# Substitutions in a minibinder against a thioesterase domain-containing protein

The target was a thioesterase domain-containing protein from Actinomycetota, possibly one domain of a longer chain, and the binder was a 94-residue helical miniprotein. All structures and binding effects described here were computed, not measured.

Target sequence: MRAGVTYAVVDIAEDGTQHLFTSNGGGALAERMGIAITEATAERVVGTMPVEGNTQPYGLLHGGASCVLAETLGSVGAVLHGQTVDRPFAVGVDINATHHKAARSGLVTGVAVPVHRGRAVATYEVILTDEAGERVCTARITCLLRGA

Starting design: SEEREFIKEFGRQLLKMIESLKKKYPEGKKFTDKLEKLFKKLRANIDDKEKAKKIYEKISKMLEKFMKKNPKKAAQFQLFKMFLFVHYYLIKHQ

In silico complex, binder last:
């Protein structure tokens, strides 16, 4: 099936079923990682992720897990912005992250805010903090905006 | 068509999301039951663009009012509204 602008949001499992998003709205990976979105506007997206279950071999939060959180939050912001310009599909095309501090336990909180909101492209900065409010990661994600 | 089948599957996933919202917000049963009923009506009318538009607009307005009255729950329903927009966008452009 040609879905045109929707190829980036469609996944087909071995049994032929499509996995567009999970029951919590975050998709299978976000659900597996315990990502919860607590604020969602084009101007600000906030979410959390537990360290537990998302660790590297020494028991610290995996830097890649931080990237998944950043991608998730920035993509939601980009989709919400894209809706205002009739381009409601967002495809991540670049992510950069700098990991400043280890997180050992508890929740990491990410806050995504826009750096650029265009018709074709949106870029969000995502700052991740630990429960003490200390910066764990600084990320930037850029999405292409697609319409019909 | 494959496009129509994709729209139907997208709608099925939104129904699953409503089921999750009902579990997460049991005190809002009246609202989530009404949301589910209206969304099922939208699903039954994906081939009638005028009916689909009216039903979509009713659901969208209902969600906006609910989220304003219930700010602590707004994020979960905003995500549903976000995907509902995509669902209707696909219906409109098929």
């Amino acid at each position: 099936m040609r879905a045109g602008v929707t190829y980036a949001v469609v996944d087909i499992a071995e049994d032929g079923t499509q996995h567009l998003f999970t029951s919590n709205g975050g998709g299978a990976l976000a659900e597996r990682m315990g990502i919860a979105i607590t604020e969602a506007t084009a101007e600000r997206v906030v979410g959390t992720m537990p360290v537990e279950g998302n660790t590297q071999p020494y028991g610290l939060l995996h830097g890649g897990a931080s990237c998944v959180l950043a991608e998730t939050l920035g993509s939601v912001g980009a989709v919400l912005h894209g809706q205002t310009v009739d381009r409601p599909f967002a495809v991540g095309v670049d992510i950069n992250a700098t990991h400043h501090k280890a997180a050992r336990s508890g929740l990491v909180t990410g806050v995504a805010v826009p750096v650029h909101r265009g018709r074709a492209v949106a870029t969000y900065e995502v700052i991740l903090t630990d429960e003490a409010g200390e910066r764990v990661c600084t990320a930037r994600i850029t999405c292409l905006l697609r319409g019909a | 068509s494959e496009e129509r089948e994709f729209i139907k599957e997208f709608g099925r996933q939104l129904l699953k999301m409503i089921e999750s919202l009902k579990k997460k917000y049991p005190e809002g049963k009246k609202f989530t039951d009404k949301l589910e009923k209206l969304f099922k009506k939208l699903r039954a009318n994906i081939d009638d663009k005028e009916k689909a538009k009216k039903i979509y607009e009713k659901i969208s307005k209902m969600l906006e009012k609910f989220m304003k009255k219930n700010p602590k729950k707004a994020a979960q329903f905003q995500l549903f509204k976000m995907f509902l927009f995509v669902h209707y966008y696909l219906i409109k452009h098929q």

The starting design met the target with two helices. On helix 1, binder Phe6, Phe10, Gln13 and Leu14 gathered around target loop residues Leu20 and Phe21. On helix 4, binder Leu79 and Met82 lay against a target helix, while Phe85 and Tyr89 reached target Pro88 and its surroundings. Below, residues belong to the binder unless marked as the target's.

Trial 1. Relative to the starting design, Phe6Met, Gln13Phe and His93Val weakened the predicted association. Met6 lost the ring's packing on target Met1 and Leu20, and Phe13, lacking a polar group, could not keep glutamine's hydrogen bond to the backbone of target Gln18. Val93 still touched target Ala148, so the helix 1 losses were the likelier cause.

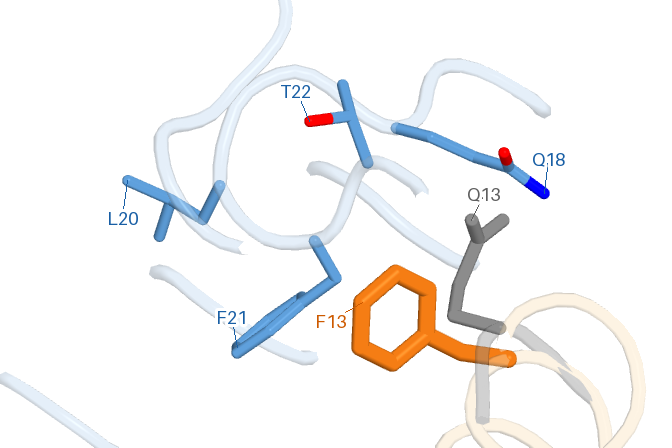
Gln13Phe beside target Gln18, Leu20 and Phe21, with the old side chain gray, the new one orange and target residues blue. Dashes in these pictures mark polar contacts in a single prediction; the text counts only contacts that most of the models share.

Trial 2. Carrying Glu2Met, Phe85Gln and Tyr89Trp, the binder was greatly impaired in predicted binding and could not be placed reliably. Glu2 had made no lasting contact, whereas both helix 4 rings had rested on target Pro88, and Tyr89 had hydrogen-bonded to the backbone of target Ala148. Disturbing that aromatic pair probably did the damage.

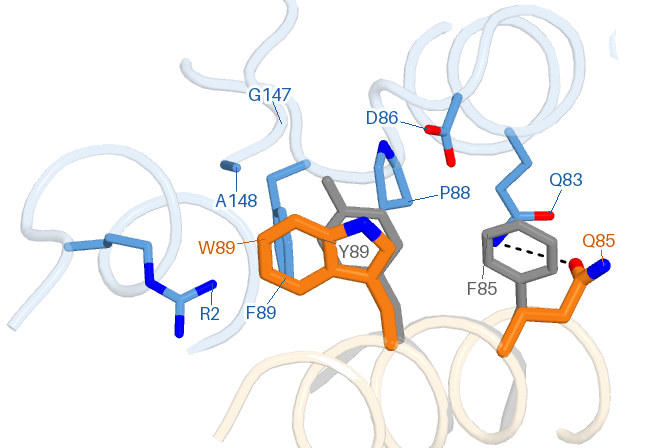
Tyr89Trp and Phe85Gln near target Gln83, Pro88 and Ala148.

Trial 3. For the Leu14Phe variant, the computed verdict was an impaired binder. Leucine on helix 1 had packed against target Phe21, but the larger ring only grazed it, and neighboring Gln13 lost its packing on target Leu20. A flat ring apparently fitted this spot less well than a branched chain.

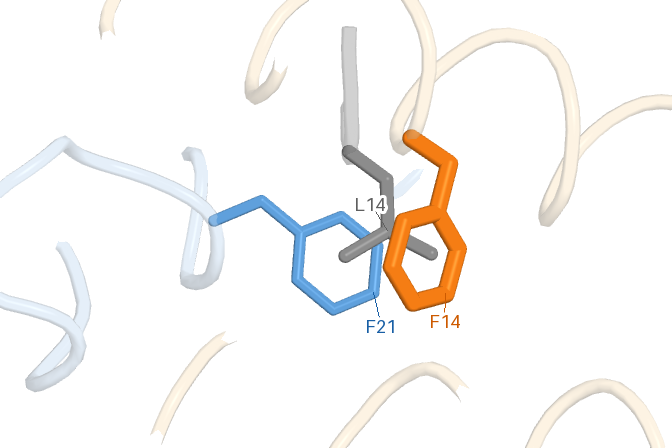
Leu14Phe beside target Phe21.

Trial 4. Relative to the best design so far, still the start, Leu79Phe weakened the modelled association. The ring kept leucine's contacts with target Ile37 and Val76 and added target Asn24 and Gly25. Elsewhere, two polar contacts appeared and Ser20 left target Ser23. These changes, mostly gains, did not explain the result.

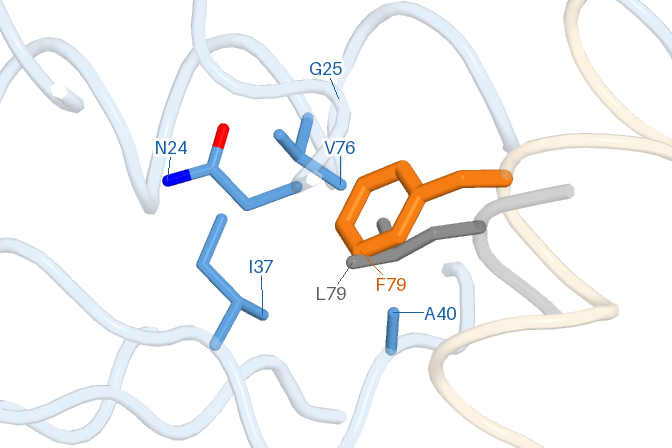
Leu79Phe among target Asn24, Gly25, Ile37 and Val76.

Trial 5. With Phe6Leu and Phe85Trp, the binder was greatly impaired in predicted binding. The smaller Leu6 lost target Leu20 and only brushed target Met1, while Trp85 kept the packing on target Gln83 and Pro88. Either lost coverage on helix 1 or extra bulk on helix 4 could have been responsible.

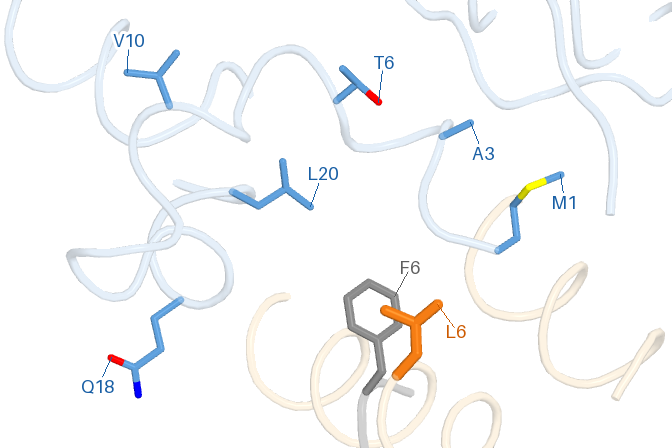
Phe6Leu near target Met1 and Leu20.

Trial 6. The verdict on Phe85Leu with Tyr89Gln was a far weaker predicted binder, with no dependable position on the target. Both rings over target Pro88 were gone. Aromatic faces pack well on proline, and these replacements probably could not supply a comparable surface.

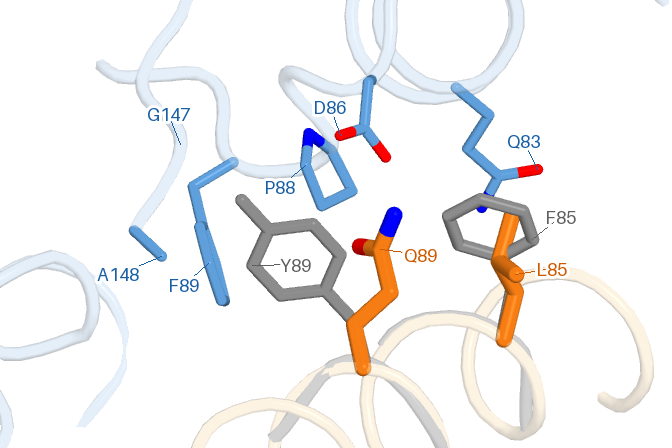
Tyr89Gln and Phe85Leu, laid onto the earlier design's pose, near target Gln83, Pro88 and Ala148.

Trial 7. Compared with the best design so far, Glu3Gln did not appreciably alter the predicted association and was not kept. Removing the charge near the start of helix 1 broke a salt bridge to target Arg2, which suggested that this pair contributed little.

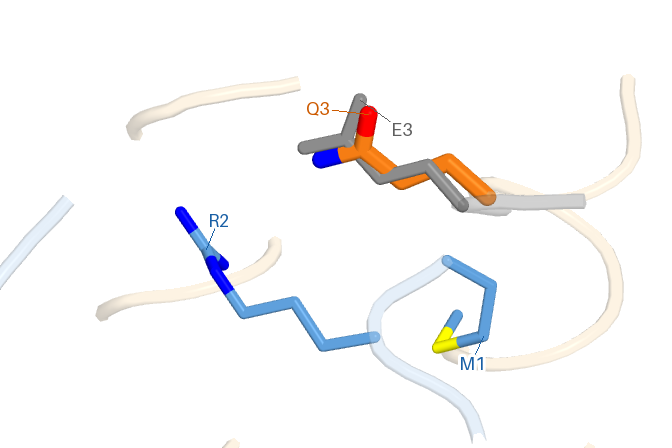
Glu3Gln beside target Met1 and Arg2.

Trial 8. Carrying Met82Lys and Phe85Leu, the binder was severely impaired in computed binding, and its placement became uncertain. Met82 had packed on target Val79 and Leu80, a nonpolar patch where burying a charge should be costly. Losing the ring at position 85 may also have contributed.

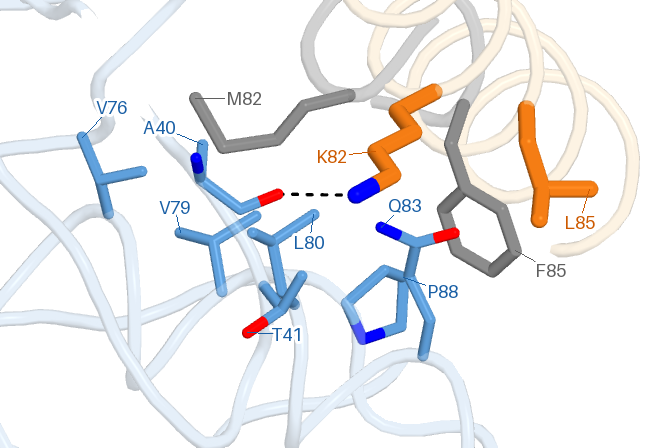
Met82Lys and Phe85Leu near target Val79, Leu80, Gln83 and Pro88.

Trial 9. For Phe10Tyr, Lys16Tyr and Lys92Arg together, the predicted verdict was an improved binder, and all three were carried forward. Lys92 had scarcely reached target Asp86, whereas arginine, with its broad guanidinium group, formed a salt bridge there. On helix 1, Tyr10 kept target Phe21 but lost target Leu20, Tyr16 made no stable contact, and Gln13 gained a hydrogen bond to the backbone of target Leu20. The salt bridge plausibly helped, but it was not tested alone.

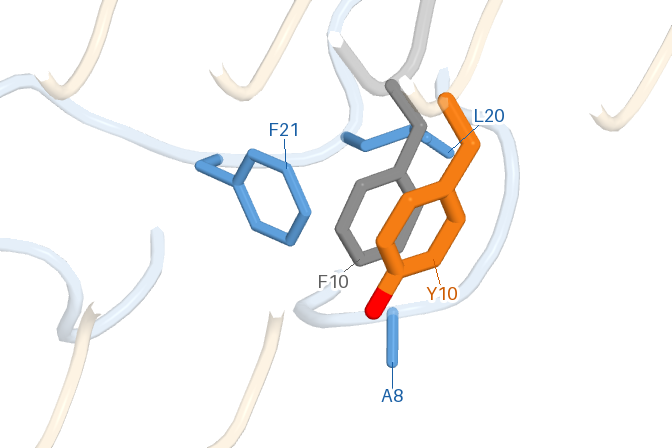
Phe10Tyr beside target Ala8, Leu20 and Phe21.

Trial 10. Relative to this new best, Gln13Ser and Gln78Val left the modelled association about the same and were not kept. Ser13 traded a hydrogen bond to the backbone of target Gln18 for one to target His19. Val78 still packed on target Ala40 and Leu80 but lost the hydrogen bond to the alanine's backbone, while Tyr16 gained one to target Asp11. Gains and losses may have cancelled.

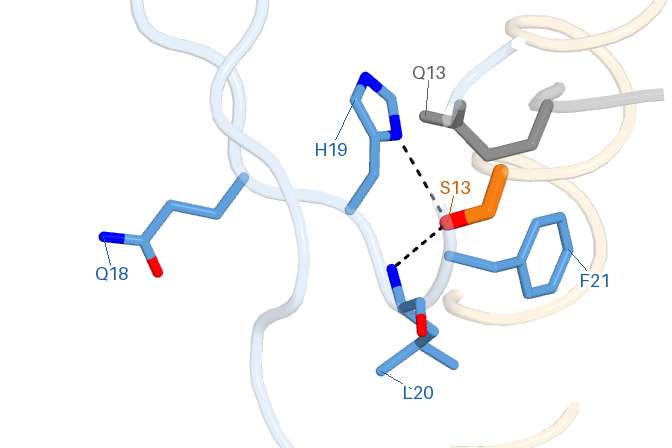
Gln13Ser alongside target Gln18, His19, Leu20 and Phe21.

Trial 11. Carrying Phe83His and Phe85Tyr, the binder was improved in predicted binding and became the best design so far. His83 stayed against target Phe21 and Gly25, lost target Tyr7, and hydrogen-bonded to the glycine's backbone. Tyr85 preserved the old packing while adding hydrogen bonds to target Asp86 and the backbone of target Gln83. Both helix 4 substitutions kept a ring and added a polar group, which probably suited the nearby polar atoms, although their separate shares remained unknown.

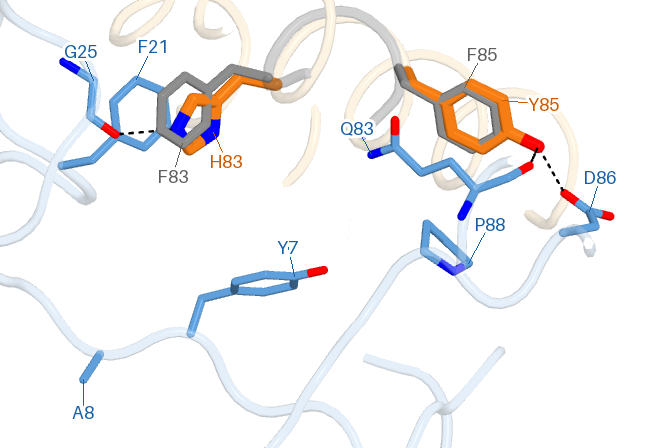
Phe85Tyr and Phe83His among target Phe21, Gly25, Gln83, Asp86 and Pro88.

Trial 12. For Tyr16Lys, which restored the starting residue, the computed verdict was an improved binder, and it was kept. In the preceding design, Tyr16 had lain against target His19, Thr22 and Ser23, whereas lysine only skimmed the serine. Ser20 gained a hydrogen bond to target Asn24, so removing the ring may have let helix 1 settle better against this loop.

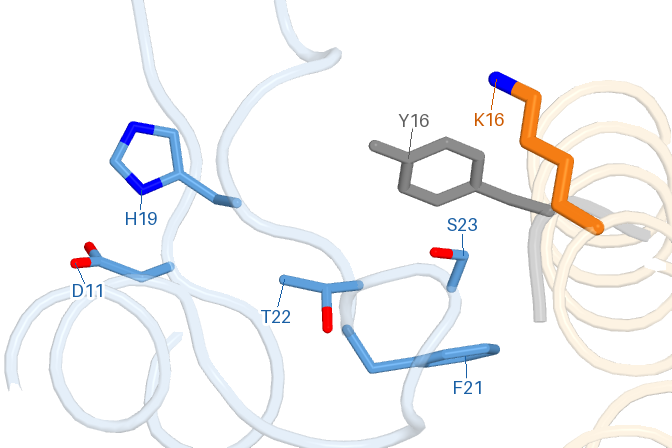
Tyr16Lys near target His19, Thr22 and Ser23.

Trial 13. Relative to the best design so far, Lys72Glu and Tyr89Ser greatly weakened the predicted association. Position 72 had no lasting contact in either form. Tyr89 had spanned target Asp86, Pro88, Phe89, Gly147 and Ala148, while the short serine hardly reached the surface and lost the backbone hydrogen bond. This was the likelier cause, though the charge reversal could not be excluded.

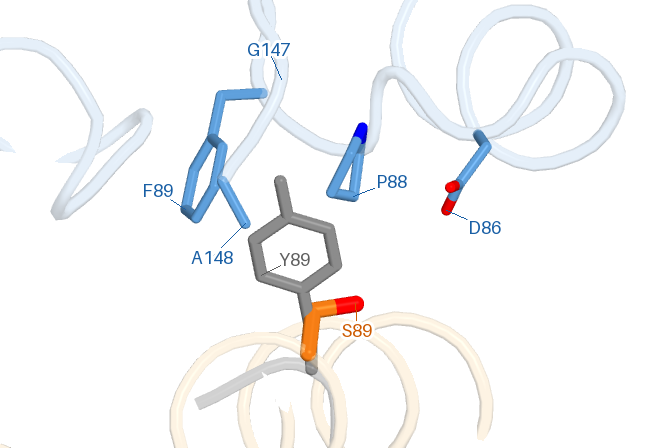
Tyr89Ser near target Pro88, Phe89 and Ala148.

Trial 14. With Ala75Tyr and Met82Ile, the binder was greatly impaired in modelled binding. Tyr75 exchanged target Glu39 for target Ile37, and the branched Ile82 kept target Leu80 but no longer reached target Val79. Gln76, Leu79 and Leu90 also lost contacts, suggesting that one or both substitutions shifted helix 4.

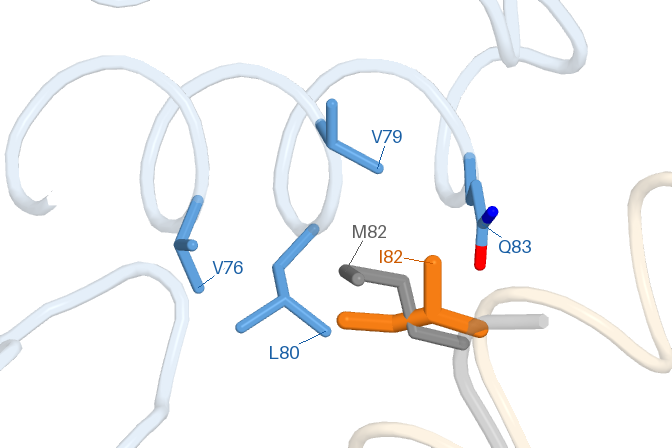
Met82Ile beside target Val79, Leu80 and Gln83.

Trial 15. The verdict on Met82His with Tyr89Ile was a much poorer predicted binder, for which no trustworthy bound arrangement emerged. Histidine replaced a flexible nonpolar chain at target Val79 and Leu80 with a polar ring, and isoleucine lacked tyrosine's ring and hydroxyl. Either could have accounted for the loss.

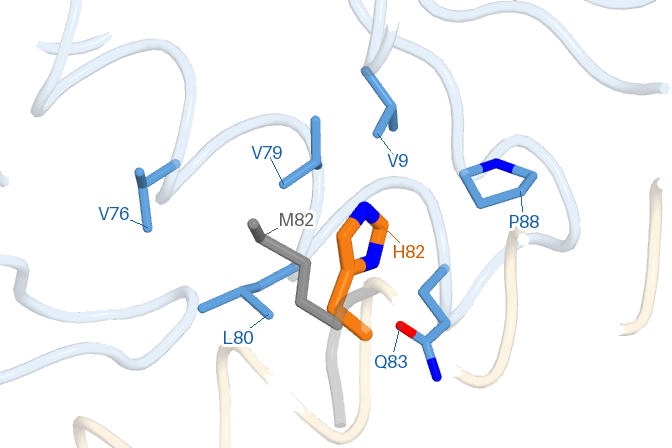
Met82His near target Val76, Val79, Leu80 and Gln83.

Trial 16. Against the best design so far, Leu14Ile, Tyr89His and Arg92Ala greatly weakened the computed association. Ile14 still packed on target Phe21. His89 kept most of tyrosine's contacts and hydrogen-bonded to target Asp86, but lost target Phe89. Ala92 gave up the salt bridge, and Tyr85 lost its hydrogen bond to the backbone of target Gln83, so the cost probably arose near the end of helix 4.

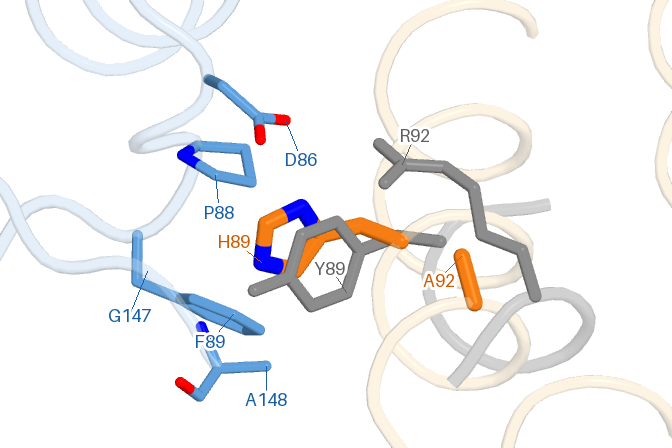
Tyr89His and Arg92Ala near target Asp86, Pro88, Phe89 and Ala148.

The best design overall came from trial 12. It differed from the start by Phe10Tyr, Phe83His, Phe85Tyr and Lys92Arg, and was predicted to bind far better, with a confidently modelled interface.

Final design: SEEREFIKEYGRQLLKMIESLKKKYPEGKKFTDKLEKLFKKLRANIDDKEKAKKIYEKISKMLEKFMKKNPKKAAQFQLFKMHLYVHYYLIRHQ

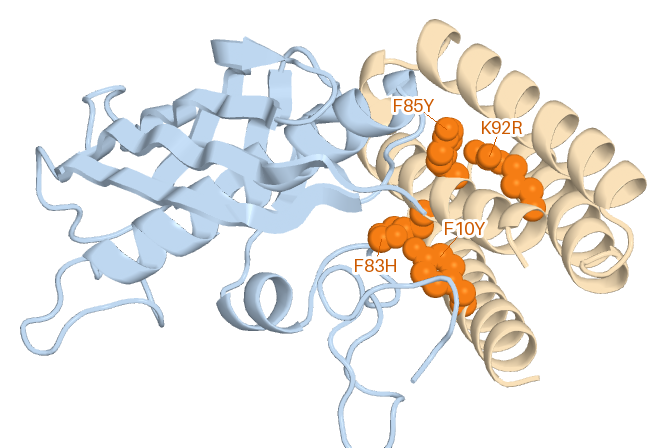
The whole final complex, with the target pale blue, the binder pale orange and side chains that differ from the start as orange spheres.

On helix 4, the predictions favored a flexible, nonpolar Met82 against target Val79 and Leu80, and Tyr89 across target Pro88, Phe89 and Ala148. Every variant altering either fared far worse, though always with other substitutions present. They also favored rings that both pack and hydrogen-bond, His83 and Tyr85, and a positively charged Arg92 opposite target Asp86.

On helix 1, the predictions favored aromatic residues at positions 6 and 10, a polar side chain at 13 and leucine at 14, all around target Leu20 and Phe21. The clearest things to avoid, each tested alone, were phenylalanine at 14 or 79 and tyrosine at 16, even where the larger side chain touched more of the target.